# A helical minibinder against a TetR family regulator

An arginine projects from a helix of the target, a TetR family transcriptional regulator, into a site that also holds several acidic side chains and exposed leucines. Facing it is a minibinder of 91 residues.

Target sequence: MAATDARTLRADAQLNRDRLLEAAAEAFAQEGSDASLKGIAAQAGVGIATLYRRFPTREDLIEATYRNETARLCDSADLLLESLDPVTALRTWMDHFVDYMHTKHGMSDALPSILSAREGLRPASRTMLRDAVQTLLTAGAQRATLRESLAANDVLMALGGITLIAGAEHERDLTTRLLDLLMDGLLPR

Starting binder sequence: METEEEYEERVLRRFFFLRYLYYLLRRKAKREPKNNPELRRELRKVIRELERNAKAVEKHPGNPEFKEEYIKLDKEAIKEMEELLEEFKKR

This is the structural model for those sequences.
Amino acid sequence: MAATDARTLRADAQLNRDRLLEAAAEAFAQEGSDASLKGIAAQAGVGIATLYRRFPTREDLIEATYRNETARLCDSADLLLESLDPVTALRTWMDHFVDYMHTKHGMSDALPSILSAREGLRPASRTMLRDAVQTLLTAGAQRATLRESLAANDVLMALGGITLIAGAEHERDLTTRLLDLLMDGLLPR
Amino acid sequence: METEEEYEERVLRRFFFLRYLYYLLRRKAKREPKNNPELRRELRKVIRELERNAKAVEKHPGNPEFKEEYIKLDKEAIKEMEELLEEFKKR
């Protein structure tokens, strides 16, 4: 077997971890926090022993899923800007935020106690989300396609409110209309 | 002025972003009514971007071991995504 450099070995490990955490996210979104760990392992193509070795408790897996979802959403802001204008990037990011909140809702019976017990997790996640929104708003303001002086926290709060209402009601058309309305409010006057 | 390490990191970062987009489309497909051509169109865009990236890496004068492993990962992702696309067509 040809030697593989350390970077590609790390990429293989990352892919396997991503597959596991994506299987977990899907299962929690569909079945709640009590989703079958054996089912998650099977969908990810790993043995149950491997899952327990990496995540000794269900709560460890839920926390890792939450962290992974938050990180991937937040990292996507810069990547969207590489190929999209800032208005389109922000609007696309809002759609991704809806998916993020849907997955988070699937963990809603366990996640609040995990966030309380694991000090620093909630503030760090909030900061990451705020910074992602700020990146998008700054890009749009620099190109004069979004209003200047928008508060990233206000936009994030509005997104949270919209997705809380729509997530609870499973109303995709309403979500789209409210996000479009929000987006119209961010455009220059 | 990009180093080989910086190039390889950028290529992998974009690969994992495309996989993230794929996961979002897969979740949306599970929630959406059948016969959603927009989801199929978006999935094809991700596949085309992976194909474009594989060709670019193949042509890049760089570490052949990285290139071989990247192209393997990229082609495996395309195959996985094409299976989902074929599943859409049956809906």

Structures and the effect of each edit are inferred from computational prediction, not measured. Each round edits the working design, the best so far, and is judged against it.

## Round 1: Y23R and N63S

Binder Y23, on helix 1, lies against target E22 and R72, while binder N63, in a loop, makes no lasting contact. Against this target, the variant is predicted to be a far worse binder, and we drop it. No reliable pose emerges. An arginine beside target R72 may be repelled, but the two edits cannot be separated.

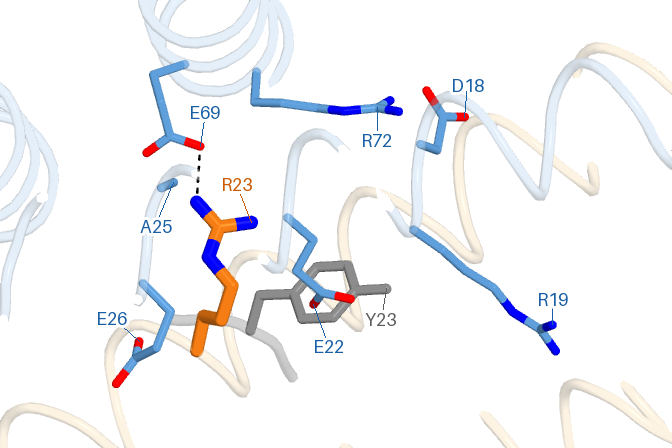
Y23R near target E22 and R72, with the old side chain gray, the new one orange and target residues blue. Only one of the repeated predictions is pictured each time, with dashes for its possible hydrogen bonds; the description keeps to bonds found in a majority of the models.

## Round 2: Y20I

Binder Y20, a turn earlier, rests on target R72 and S76. In the model, Y20I looks like a far worse binder than the working design and is discarded. Its placement becomes uncertain, perhaps because a short, branched side chain cannot cover the surface that the ring does.

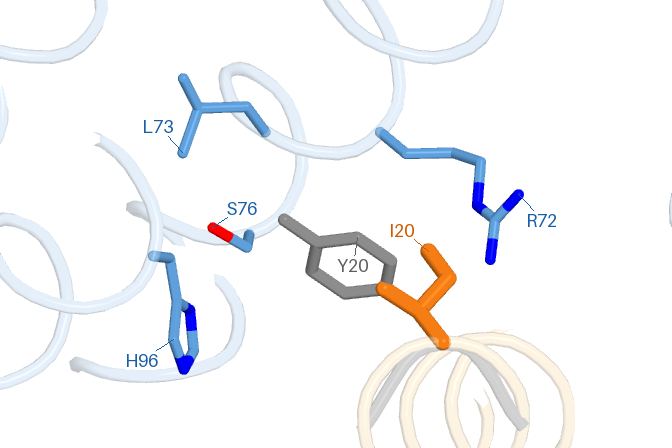
Y20I laid onto the earlier pose, with target R72, L73, S76 and H96.

## Round 3: L21D and R26Q

On helix 1, binder L21 grazes target H96, and binder R26 forms a salt bridge with target E26. The variant is expected to bind far less strongly, so neither edit stays. It has no convincing pose. Both edits make the binder more negative opposite an acidic surface, and either could be responsible.

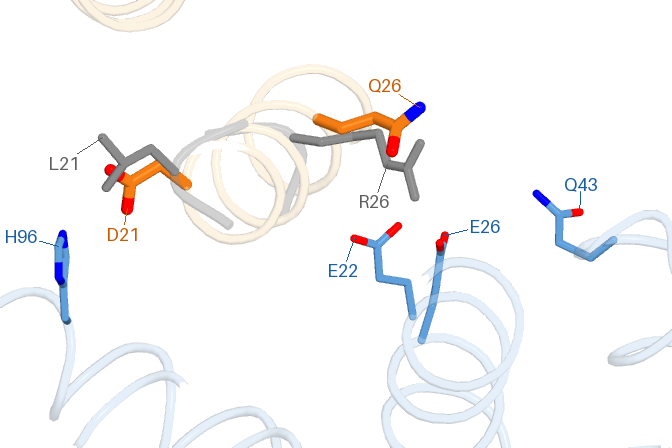
R26Q and L21D with target E22, E26, Q43 and H96.

## Round 4: E8R and E69P

Binder E8, early in helix 1, pairs with target R7, while binder E69, on helix 3, touches target T8 close to the like-charged D12. The prediction is a far worse binder for this target, and the working design stands. The complex cannot be placed with confidence. Charge reversal opposite an arginine and proline within a helix are both plausible causes.

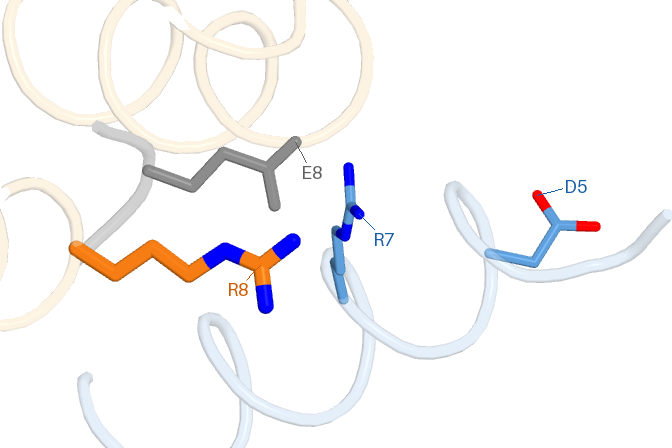
E8R beside target D5 and R7.

## Round 5: F17I

Binder F17, on helix 1, covers target S76, L79 and L80. As modelled, F17I looks like a far worse binder and is set aside. The pose shifts: isoleucine meets target D75, S76 and L79 but misses L80, and binder E5 and L12 lose contacts with target R7. Hydrophobicity alone seems insufficient without the ring's reach.

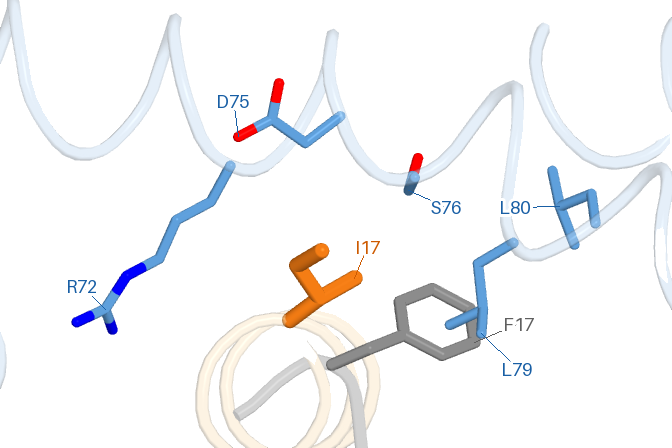
F17I among target D75, S76, L79 and L80.

## Round 6: E8A and F66R

Binder E8 bridges to target R7, and binder F66, on helix 3, only brushes target T8. The variant is predicted to bind less strongly and is not kept. Alanine makes no steady contact, whereas the new arginine pairs with target D12. The loss at target R7 may outweigh that gain, though neither edit is tested alone.

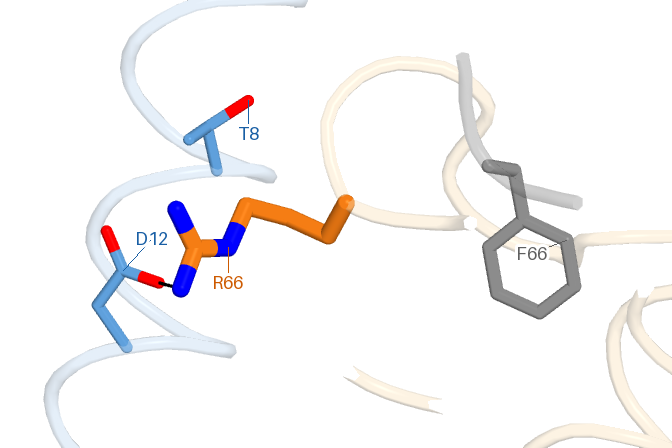
F66R with target T8 and D12, the old binder laid onto the new pose.

## Round 7: K30H

Binder K30, late in helix 1, forms a salt bridge with target E26. For this target, K30H is computed to be a better binder, and it becomes the working design. Histidine merely skims target E26 and Q30. Elsewhere, binder R14 gains hydrogen bonds to target S83 and the L79 backbone, and binder Y20 reaches target L73. The helix may seat better, but the local contacts do not explain why.

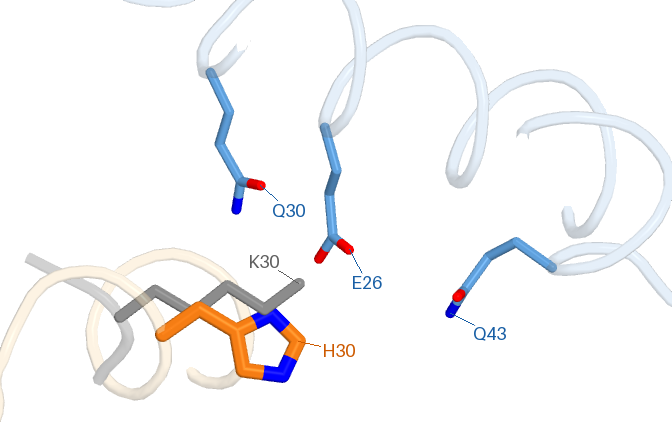
K30H near target E26, Q30 and Q43.

## Round 8: Y20L

Binder Y20 now spans target R72, L73 and S76. The modelled Y20L variant looks like a far worse binder, so tyrosine stays. No dependable pose is found. Since leucine suits helices well yet fares like isoleucine, the missing tyrosine ring is the likelier explanation for both.

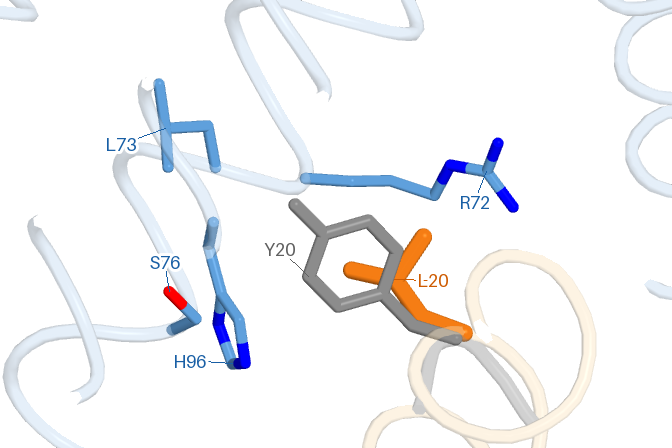
Y20L laid onto the earlier pose, with target R72, L73, S76 and H96.

## Round 9: R27D

Binder R27, on helix 1, bridges to target E22 and E69, touches E26 and hydrogen-bonds to T103, despite the nearby charge of target R72. R27D is expected to bind far less strongly and is rejected. Its position on the target is unresolved. A short carboxylate would presumably forfeit those bridges and repel the glutamates.

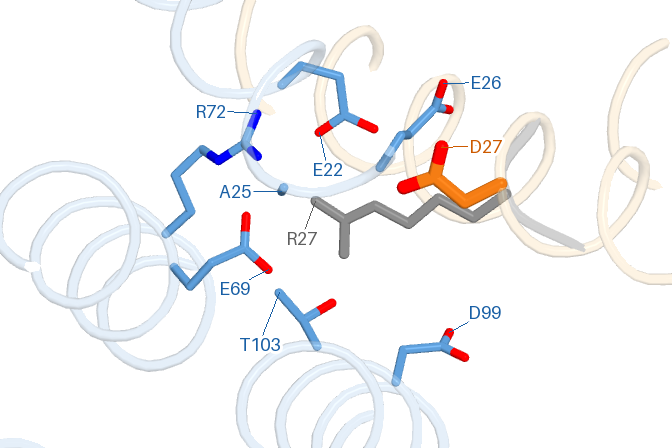
R27D laid onto the earlier pose, with target E22, E26, E69 and T103.

## Round 10: E8Q and E68K

Binder E8 still pairs with target R7, while binder E68, on helix 3, has no persistent target contact. Against this target, the variant is predicted to be a better binder, and both edits carry forward. Glutamine stays against target R7 and hydrogen-bonds to it and to T4, while the lysine remains unengaged. Binder R27 gains a bridge to target D99, and binder E9 loses one to target R10. The hydrogen bonds may help, as may the more positive net charge, so neither edit takes sole credit.

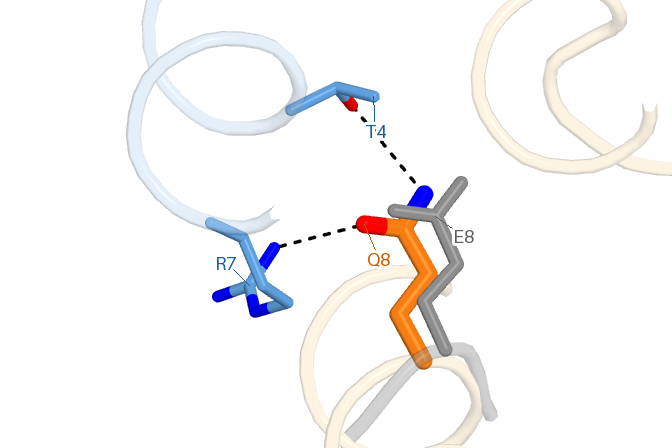
E8Q with target T4 and R7.

## Round 11: L21K

Binder L21 makes only glancing contact with target H96. In the prediction, L21K looks like a far worse binder, and leucine is retained. No trustworthy pose results, which so slight a contact hardly explains. Together with round 3, this suggests that the position tolerates charge poorly, perhaps because leucine supports the binder's own packing.

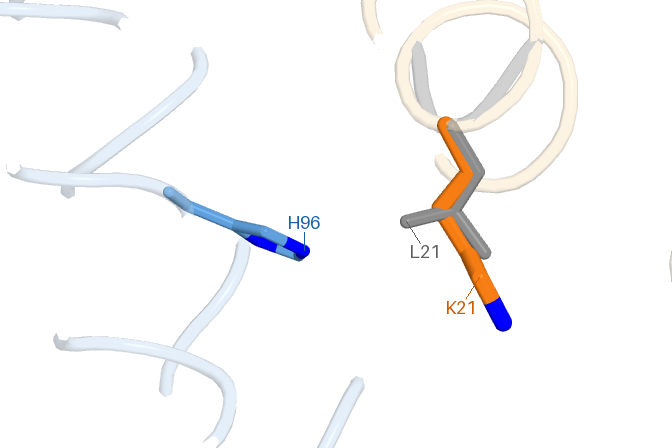
L21K laid onto the earlier pose, beside target H96.

## Round 12: L12Q

Binder L12, on helix 1, sits against target R7 and A11. L12Q is predicted to bind about as strongly, leaving the working design unchanged. Glutamine keeps target R7 but loses A11, while salt bridges rearrange farther along the helix. Its methylene groups may supply enough of leucine's packing.

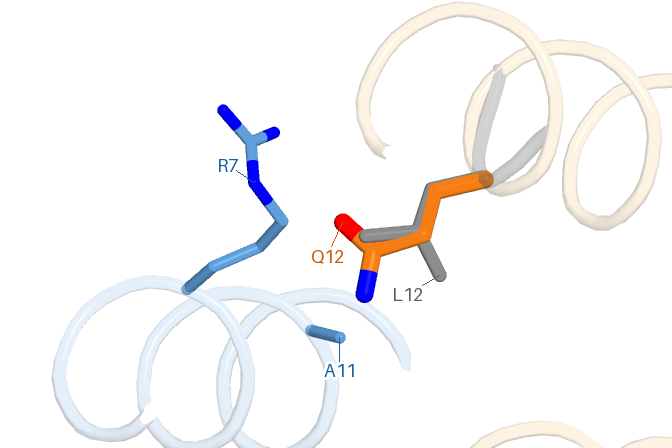
L12Q with target R7 and A11.

## Round 13: E69Y

Binder E69 leans on target T8 from helix 3. E69Y is computed to be a better binder for this target and becomes the working design. Tyrosine lies across target T8, A11 and D12 and hydrogen-bonds to D12, while binder E9 regains its bridge to target R10 and binder R27 loses those to target E22 and D99. A broad, neutral hydrogen-bond donor probably suits this aspartate's surroundings better than another acid.

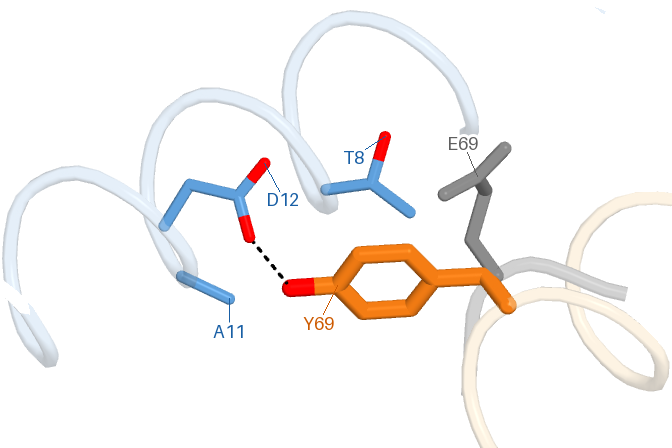
E69Y with target T8, A11 and D12.

## Round 14: Y23K

Binder Y23 now contacts target E22, E26 and E69, hydrogen-bonding to the last. As modelled, Y23K looks like a worse binder and is dropped. Lysine touches target E22 and bridges to target E69, but binder R14 loses its hydrogen bonds to target L79 and S83. Complementary charge apparently cannot replace the ring's packing, consistent with round 1.

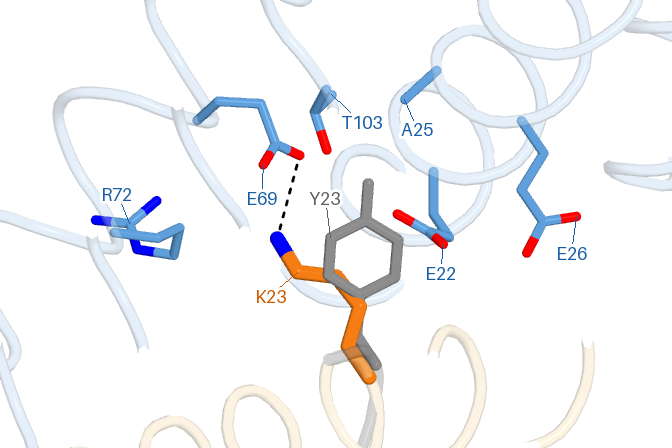
Y23K among target E22, E26, E69 and R72.

## Round 15: K28N

Binder K28, on helix 1, pairs with target D99. K28N is expected to bind far less strongly, so lysine remains. The binder adopts a different pose, with asparagine hydrogen-bonding to target Q14. The original bridge may help hold the helix in register.

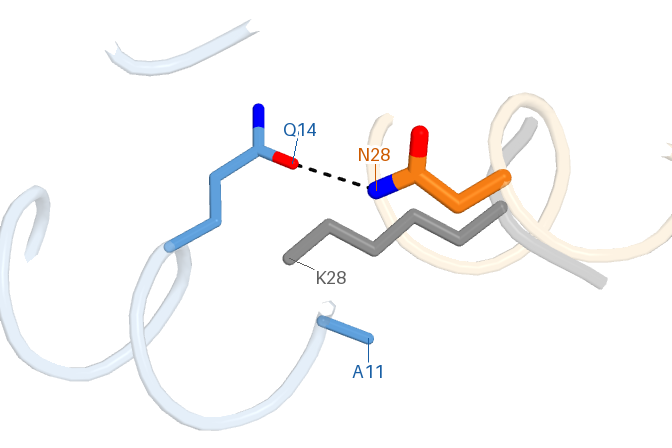
K28N with target A11 and Q14, the old binder laid onto the new pose.

## Round 16: Y69I

Binder Y69 covers target T8, A11 and D12, with a hydrogen bond to D12. Against this target, Y69I is predicted to be a worse binder and is not adopted. Isoleucine reaches only target T8, as glutamate did, suggesting that tyrosine's reach and hydroxyl matter beyond simply removing a charge.

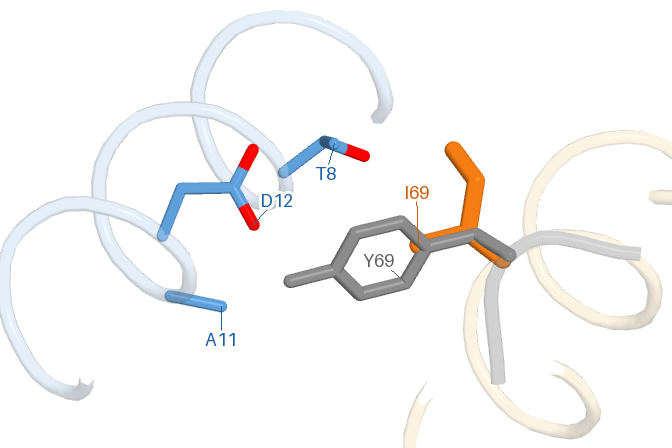
Y69I with target T8, A11 and D12.

## What this target wants

The best design overall carries E8Q, K30H, E68K and E69Y. It is predicted to bind far better than the start, with a confidently modelled interface.

Final binder sequence: METEEEYQERVLRRFFFLRYLYYLLRRKAHREPKNNPELRRELRKVIRELERNAKAVEKHPGNPEFKKYYIKLDKEAIKEMEELLEEFKKR

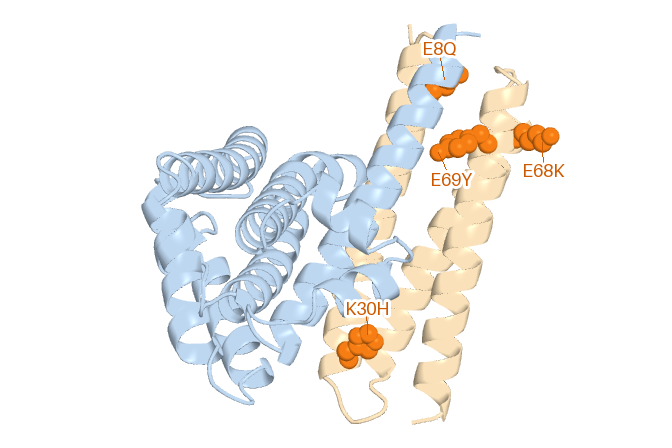
The final complex, with the target pale blue, the binder pale orange and side chains that differ from the start as orange spheres.

The predictions favor an aromatic face on binder helix 1: F17 over target S76, L79 and L80, Y20 over target R72, L73 and S76, and Y23 among the target's glutamates. On helix 3, they favor tyrosine at binder position 69, reaching target A11 and D12. Basic side chains suit binder positions 27 and 28, opposite target E26 and D99, and leucine is worth keeping at 21.

There is more freedom toward the ends of helix 1, where glutamine is accommodated at binder positions 8 and 12 and histidine outranks lysine at 30. The predictions argue against trading the rings for aliphatic or basic side chains, placing an acid at 27, putting charge at 21, or giving up the salt bridge at 28.